# Designing a helical minibinder for a Zostera marina pentatricopeptide repeat protein

How do you cover a broad, greasy patch of protein while also satisfying the charges around its rim? That was the problem posed by this site on a pentatricopeptide repeat-containing protein from Zostera marina. The structures and binding effects that follow were all computed, and none of these binders was made or tested.

The target sequence was: MDDAWSAFDHLPVKNSVTWTAVIVGYSQIGSNMIALNLFDSMLKTDVRPDKFVISSAISACSSLNFIDNGKQIHGYLYRNEIELDISMNNVVLDFYTKCRKVNVASKLFETMTDSRNIVSWTIMIAGYMQNSCDTDAMVLFAEMTRSGWAADAFARIEVWEDSKKADGKKVSCSCRAALGVLCSQPSFFTL

The starting binder, 90 residues long, was: PTEEEVEERMERLARDFNREFRAIMAEYARRYRELVARHGGDLSTPEGARELRELLRSRFLKVLGKYVDFLMNFENLEAMKEEARRRAAS

The binder's second helix lay across hydrophobic target residues, including Met138, Phe141 and Leu182. Its first helix covered the target's Trp160 and Ser174, and its glutamates met basic residues at the edge. Each mutant was made from the running best, initially this starting design.

1. We begin with Tyr67Gln, in the binder's second helix. The tyrosine lay against the target's Phe141, Phe154, Cys175, Ala178, Leu179 and Leu182. For binding to the target, the mutation was predicted to be severely detrimental. Glutamine kept only Cys175, and the binder shifted position. A smaller, polar side chain probably could not fill the hydrophobic space the ring had occupied.

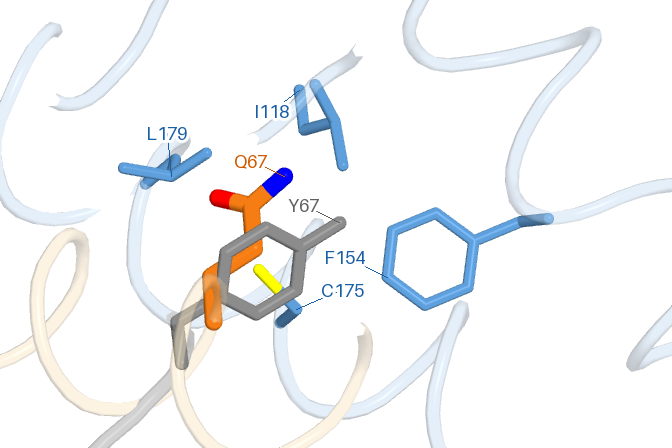
Tyr67Gln is shown near target Ile118, Phe154, Cys175 and Leu179, with the old binder overlaid on the new pose, the old side chain gray, the new one orange and target residues blue. In every panel, a dashed line is a polar contact in that particular model; some don't hold up in repeat predictions, and the text doesn't count them.

2. Phe21Ser changed a first-helix residue that rested on the target's Ser174, Ala177, Ala178 and Val181. With serine swapped in, the design ended up a much weaker binder in the prediction. No reliable bound arrangement emerged, so lost nonpolar coverage is only a plausible explanation.

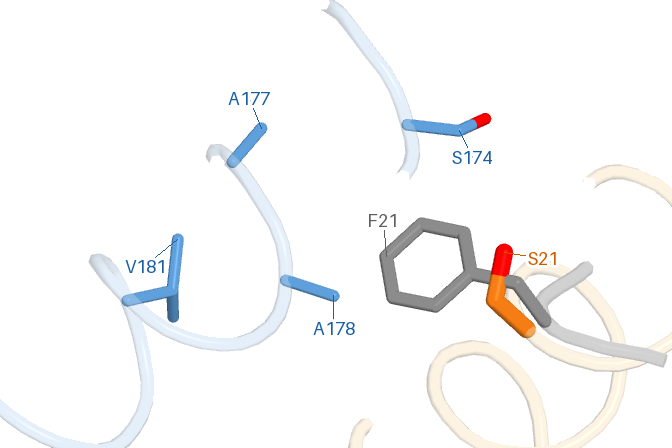
Phe21Ser is shown with target Ser174, Ala177, Ala178 and Val181.

3. Consider Leu61Met, in the second helix, where leucine touched the target's Met129, Asp134 and Met138. Relative to the running best, predicted affinity was neither clearly raised nor lowered. Methionine reached the same neighbors, suggesting that one flexible, nonpolar chain could stand in for another. Leucine stayed.

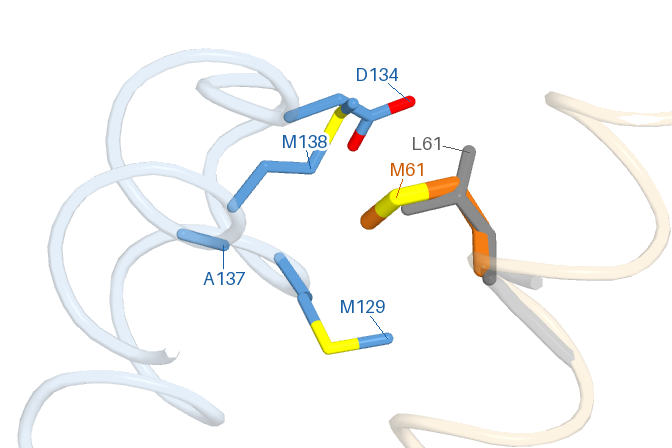
Leu61Met is shown with target Met129, Asp134, Ala137 and Met138.

4. Phe70Ile replaced a second-helix ring that met the target's Ile157, Cys173 and Cys175. As a result of the mutation, a great deal of predicted affinity was lost. The mutant could not be placed on the target with confidence. Isoleucine is hydrophobic too, so the ring's reach or flat shape may have mattered.

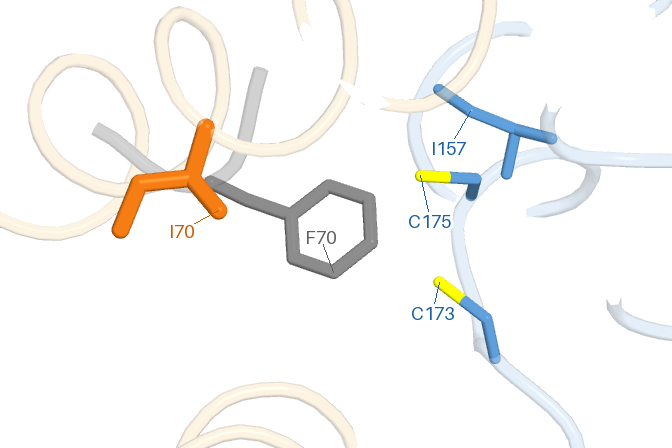
Phe70Ile is shown overlaid on the earlier design's pose, with target Ile157, Cys173 and Cys175.

5. Phe21Leu returned to the binder ring lying over the target's Ser174, Ala177, Ala178 and Val181. When the binder took on leucine, its engagement with the target was expected to be badly impaired. Its position on the target was uncertain, leaving no contacts to interpret. In this particular binder, the smaller side chain may have left too little support.

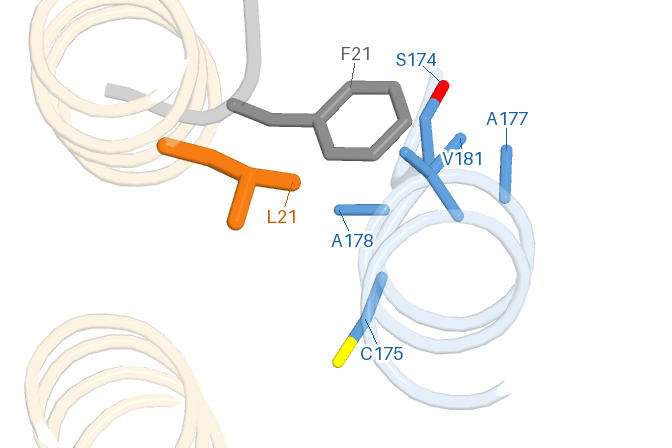
Phe21Leu is shown with target Ser174, Cys175, Ala177, Ala178 and Val181.

6. Phe60Tyr added a hydroxyl to a second-helix ring that touched the target's Met138, Leu182 and Phe189. For binding, the mutation was predicted to be beneficial, and this mutant became the running best. Tyrosine contacted Met138, Leu182 and Phe188 and formed a hydrogen bond to the backbone of Leu182. Elsewhere, binder Leu64 gained target Met138 and binder Met72 gained target Thr122, while binder Tyr67 lost target Ala178. The hydrogen bond may have helped, but it did not persist in later models, so adjusted packing is also a candidate.

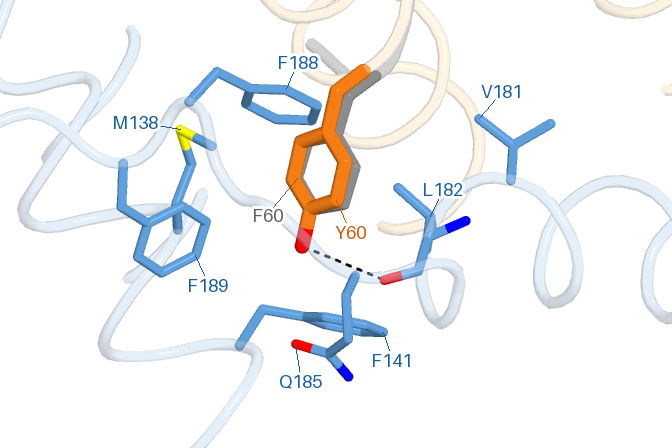
Phe60Tyr is shown with target residues including Met138, Leu182, Phe188 and Phe189.

7. Met72Arg came further along the second helix, where methionine now touched the target's Thr122. With arginine swapped in, the design ended up a stronger predicted binder, and the mutation was carried forward alongside Phe60Tyr. Arginine also touched Thr122 and made no steady salt bridge, so the contacts did not explain the gain.

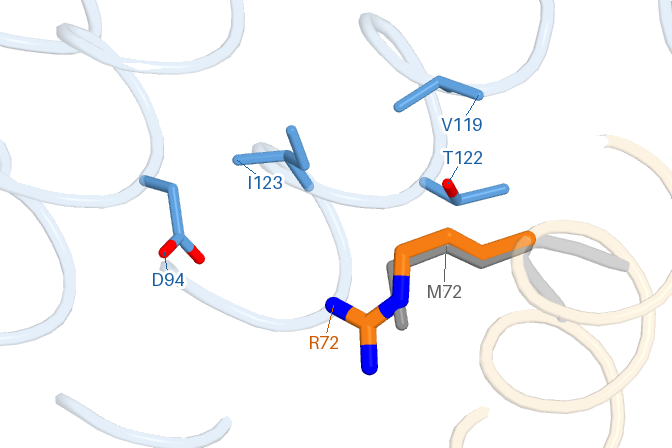
Met72Arg is shown with target Asp94, Val119, Thr122 and Ile123.

8. Consider Ala37Glu, at a first-helix position with no lasting contact with the target. Relative to the running best, computed affinity was essentially unchanged. Glutamate found no regular partner either, probably because it lay outside the interface, and it was not kept.

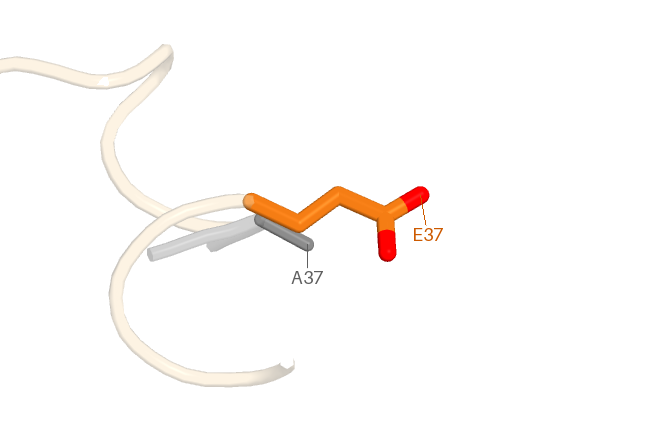
Ala37Glu is shown with no target residue near enough to draw.

9. Tyr60Ile removed the binder's recently acquired tyrosine, which now lay among the target's Met138, Leu182, Phe188 and Phe189. As a result, predicted affinity was lost, and tyrosine stayed. Isoleucine touched only Gln185 and Phe188. The short, branched chain apparently could not reach Met138 and Leu182 as both aromatic rings had.

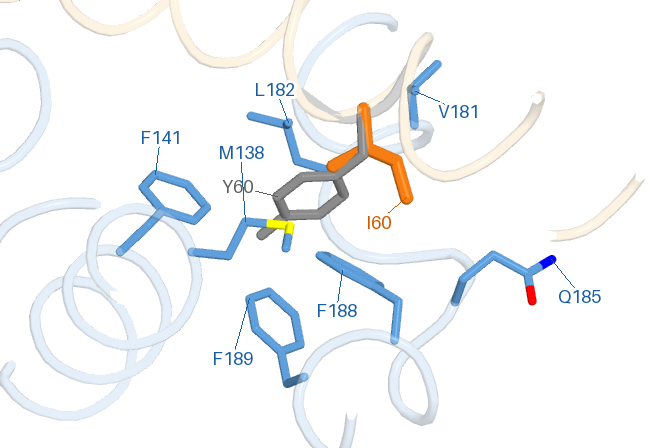
Tyr60Ile is shown with target residues including Met138, Leu182, Gln185, Phe188 and Phe189.

10. Leu61His altered the binder leucine beside the target's Met129, Asp134 and Met138. Once the binder took on histidine, its modelled engagement was greatly impaired. Histidine gained a hydrogen bond to Asp134 but lost Met138. That bond probably could not repay the cost of placing a polar ring where a nonpolar chain had fitted.

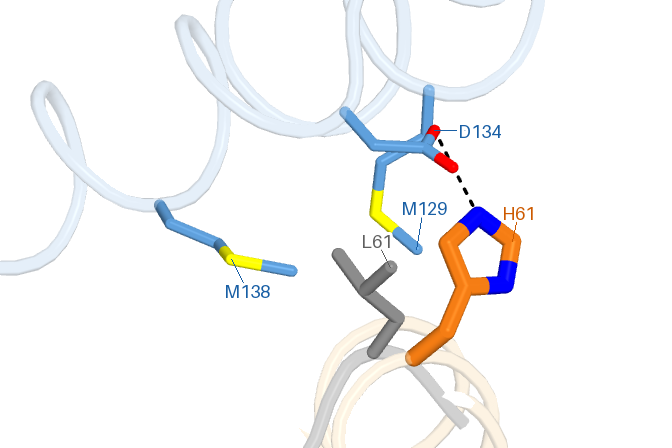
Leu61His is shown with target Met129, Asp134 and Met138.

11. Met25Glu put a charge on the first helix, where methionine touched the target's Val181. For binding, the mutation was predicted to be neutral, and it was not retained. Glutamate only grazed Val181, while binder Arg59 picked up that residue and binder Leu56 reached target Phe188. The methionine's contact seemed to be minor or replaceable.

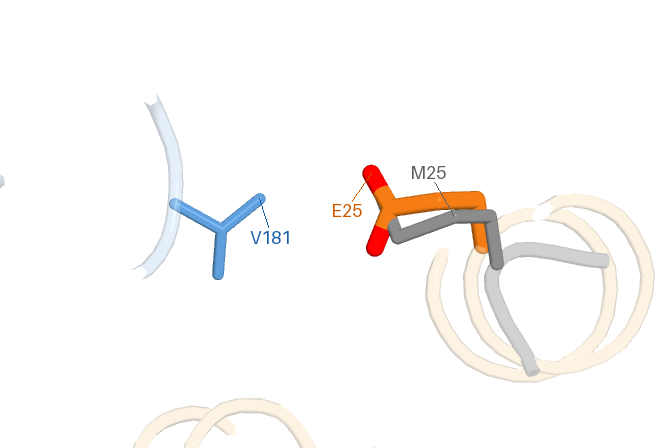
Met25Glu is shown with target Val181.

12. Ala14Thr enlarged a first-helix residue facing the target's Trp160. With threonine swapped in, the mutant was predicted to bind much like the running best. Threonine kept Trp160 and added Cys173, so there appeared to be room for it but little to gain. Alanine remained.

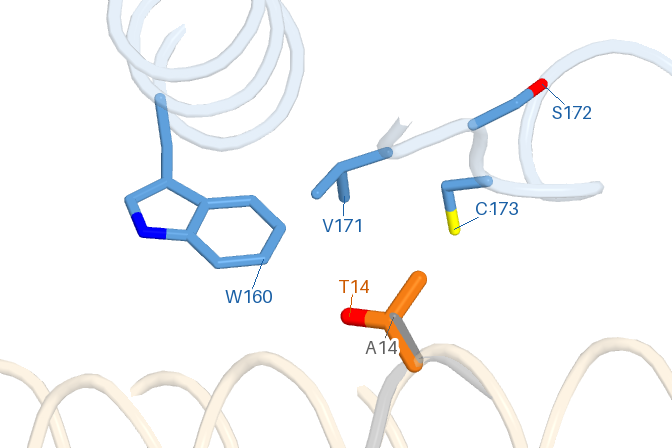
Ala14Thr is shown with target Trp160, Val171, Ser172 and Cys173.

13. Consider Gly48Ala, in a part of the second helix that made no consistent contact with the target. Predicted affinity was neither appreciably raised nor lowered, and glycine stayed. Alanine likewise remained clear of the target. It generally favors a helix more than glycine does, but no benefit showed here.

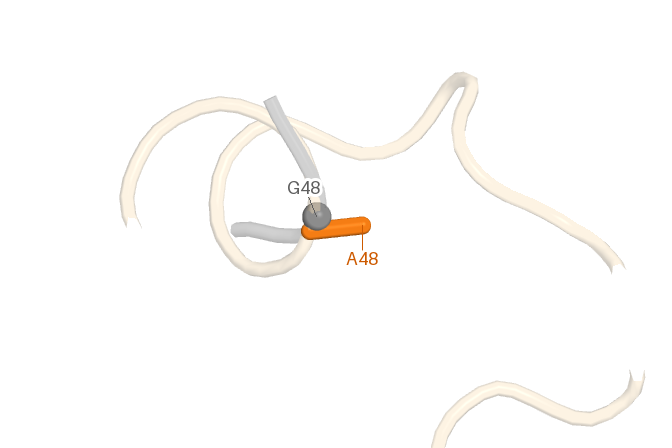
Gly48Ala is shown with no target residue near enough to draw.

14. Phe21Leu came up again, now in the binder carrying Phe60Tyr + Met72Arg. The ring still covered the target's Ser174, Ala177, Ala178 and Val181. When this binder took on leucine, its engagement was expected to be preserved, though the mutation was not kept. Leucine held all of those neighbors except Val181, and binder Tyr67 regained target Ala178. Why had the same mutation been so damaging before? Perhaps the improved second helix now compensated, although neither retained mutation can be credited alone.

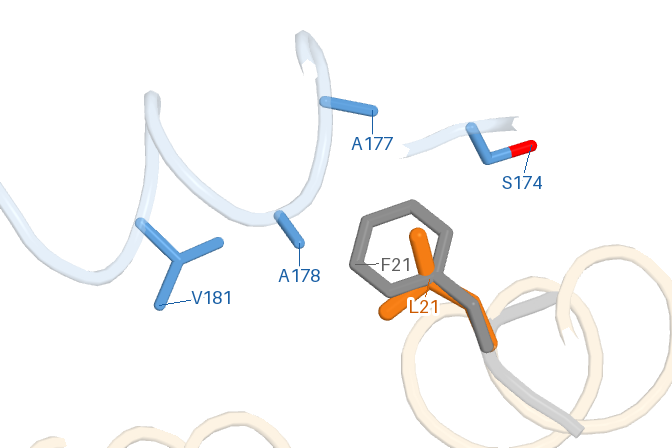
Phe21Leu is shown with target Ser174, Ala177, Ala178 and Val181.

15. Leu61Tyr placed a large ring where the binder's leucine met the target's Met129, Asp134 and Met138. With tyrosine, predicted engagement was impaired, and leucine stayed. Tyrosine touched Asp134 and Met138 and hydrogen-bonded to the Asp134 backbone, but it lost Met129. As with histidine, a rigid ring seemed unable to fit against both methionines.

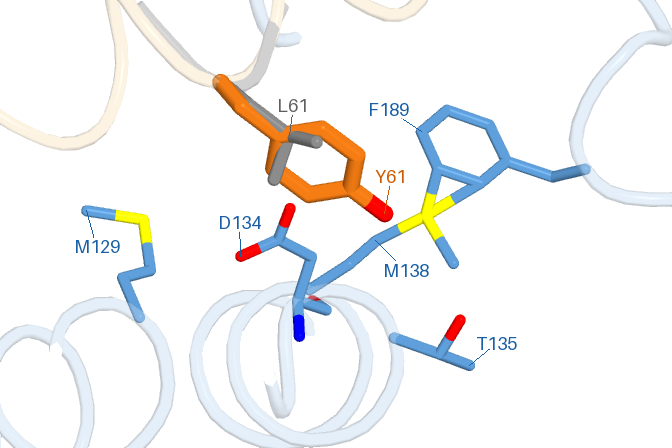
Leu61Tyr is shown with target Met129, Asp134, Thr135, Met138 and Phe189.

The best design overall carried Phe60Tyr + Met72Arg. It was predicted to bind far better than the starting design, with a confidently modelled interface.

Its sequence was: PTEEEVEERMERLARDFNREFRAIMAEYARRYRELVARHGGDLSTPEGARELRELLRSRYLKVLGKYVDFLRNFENLEAMKEEARRRAAS

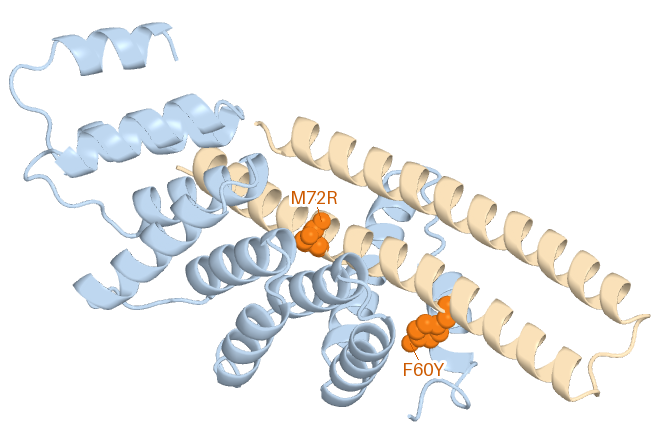
The final complex is shown with the target pale blue, the binder pale orange and the side chains changed by Phe60Tyr + Met72Arg as orange spheres.

So what did this target want from a binder? The predictions favored a closely fitted hydrophobic face on the second helix, with aromatic rings at binder positions 60, 67 and 70 and tyrosine the best of those tried at 60. Position 61 favored leucine or methionine, which reached both Met129 and Met138 on the target. Arginine was preferred to methionine at 72, for reasons that remained unclear. On the first helix, phenylalanine was the safest choice at 21, with leucine tolerated only in the improved binder.

Around that core, binder Glu7, Glu11, Glu75 and Glu78 paired with the target's basic rim, and binder Asn18 hydrogen-bonded to the target loop around Ser174, although no mutant probed these interactions. The mutations at binder positions 14, 25, 37 and 48 made little difference. Above all, the predictions argued against shrinking the central aromatic residues, and against trading nonpolar packing at position 61 for a hydrogen bond.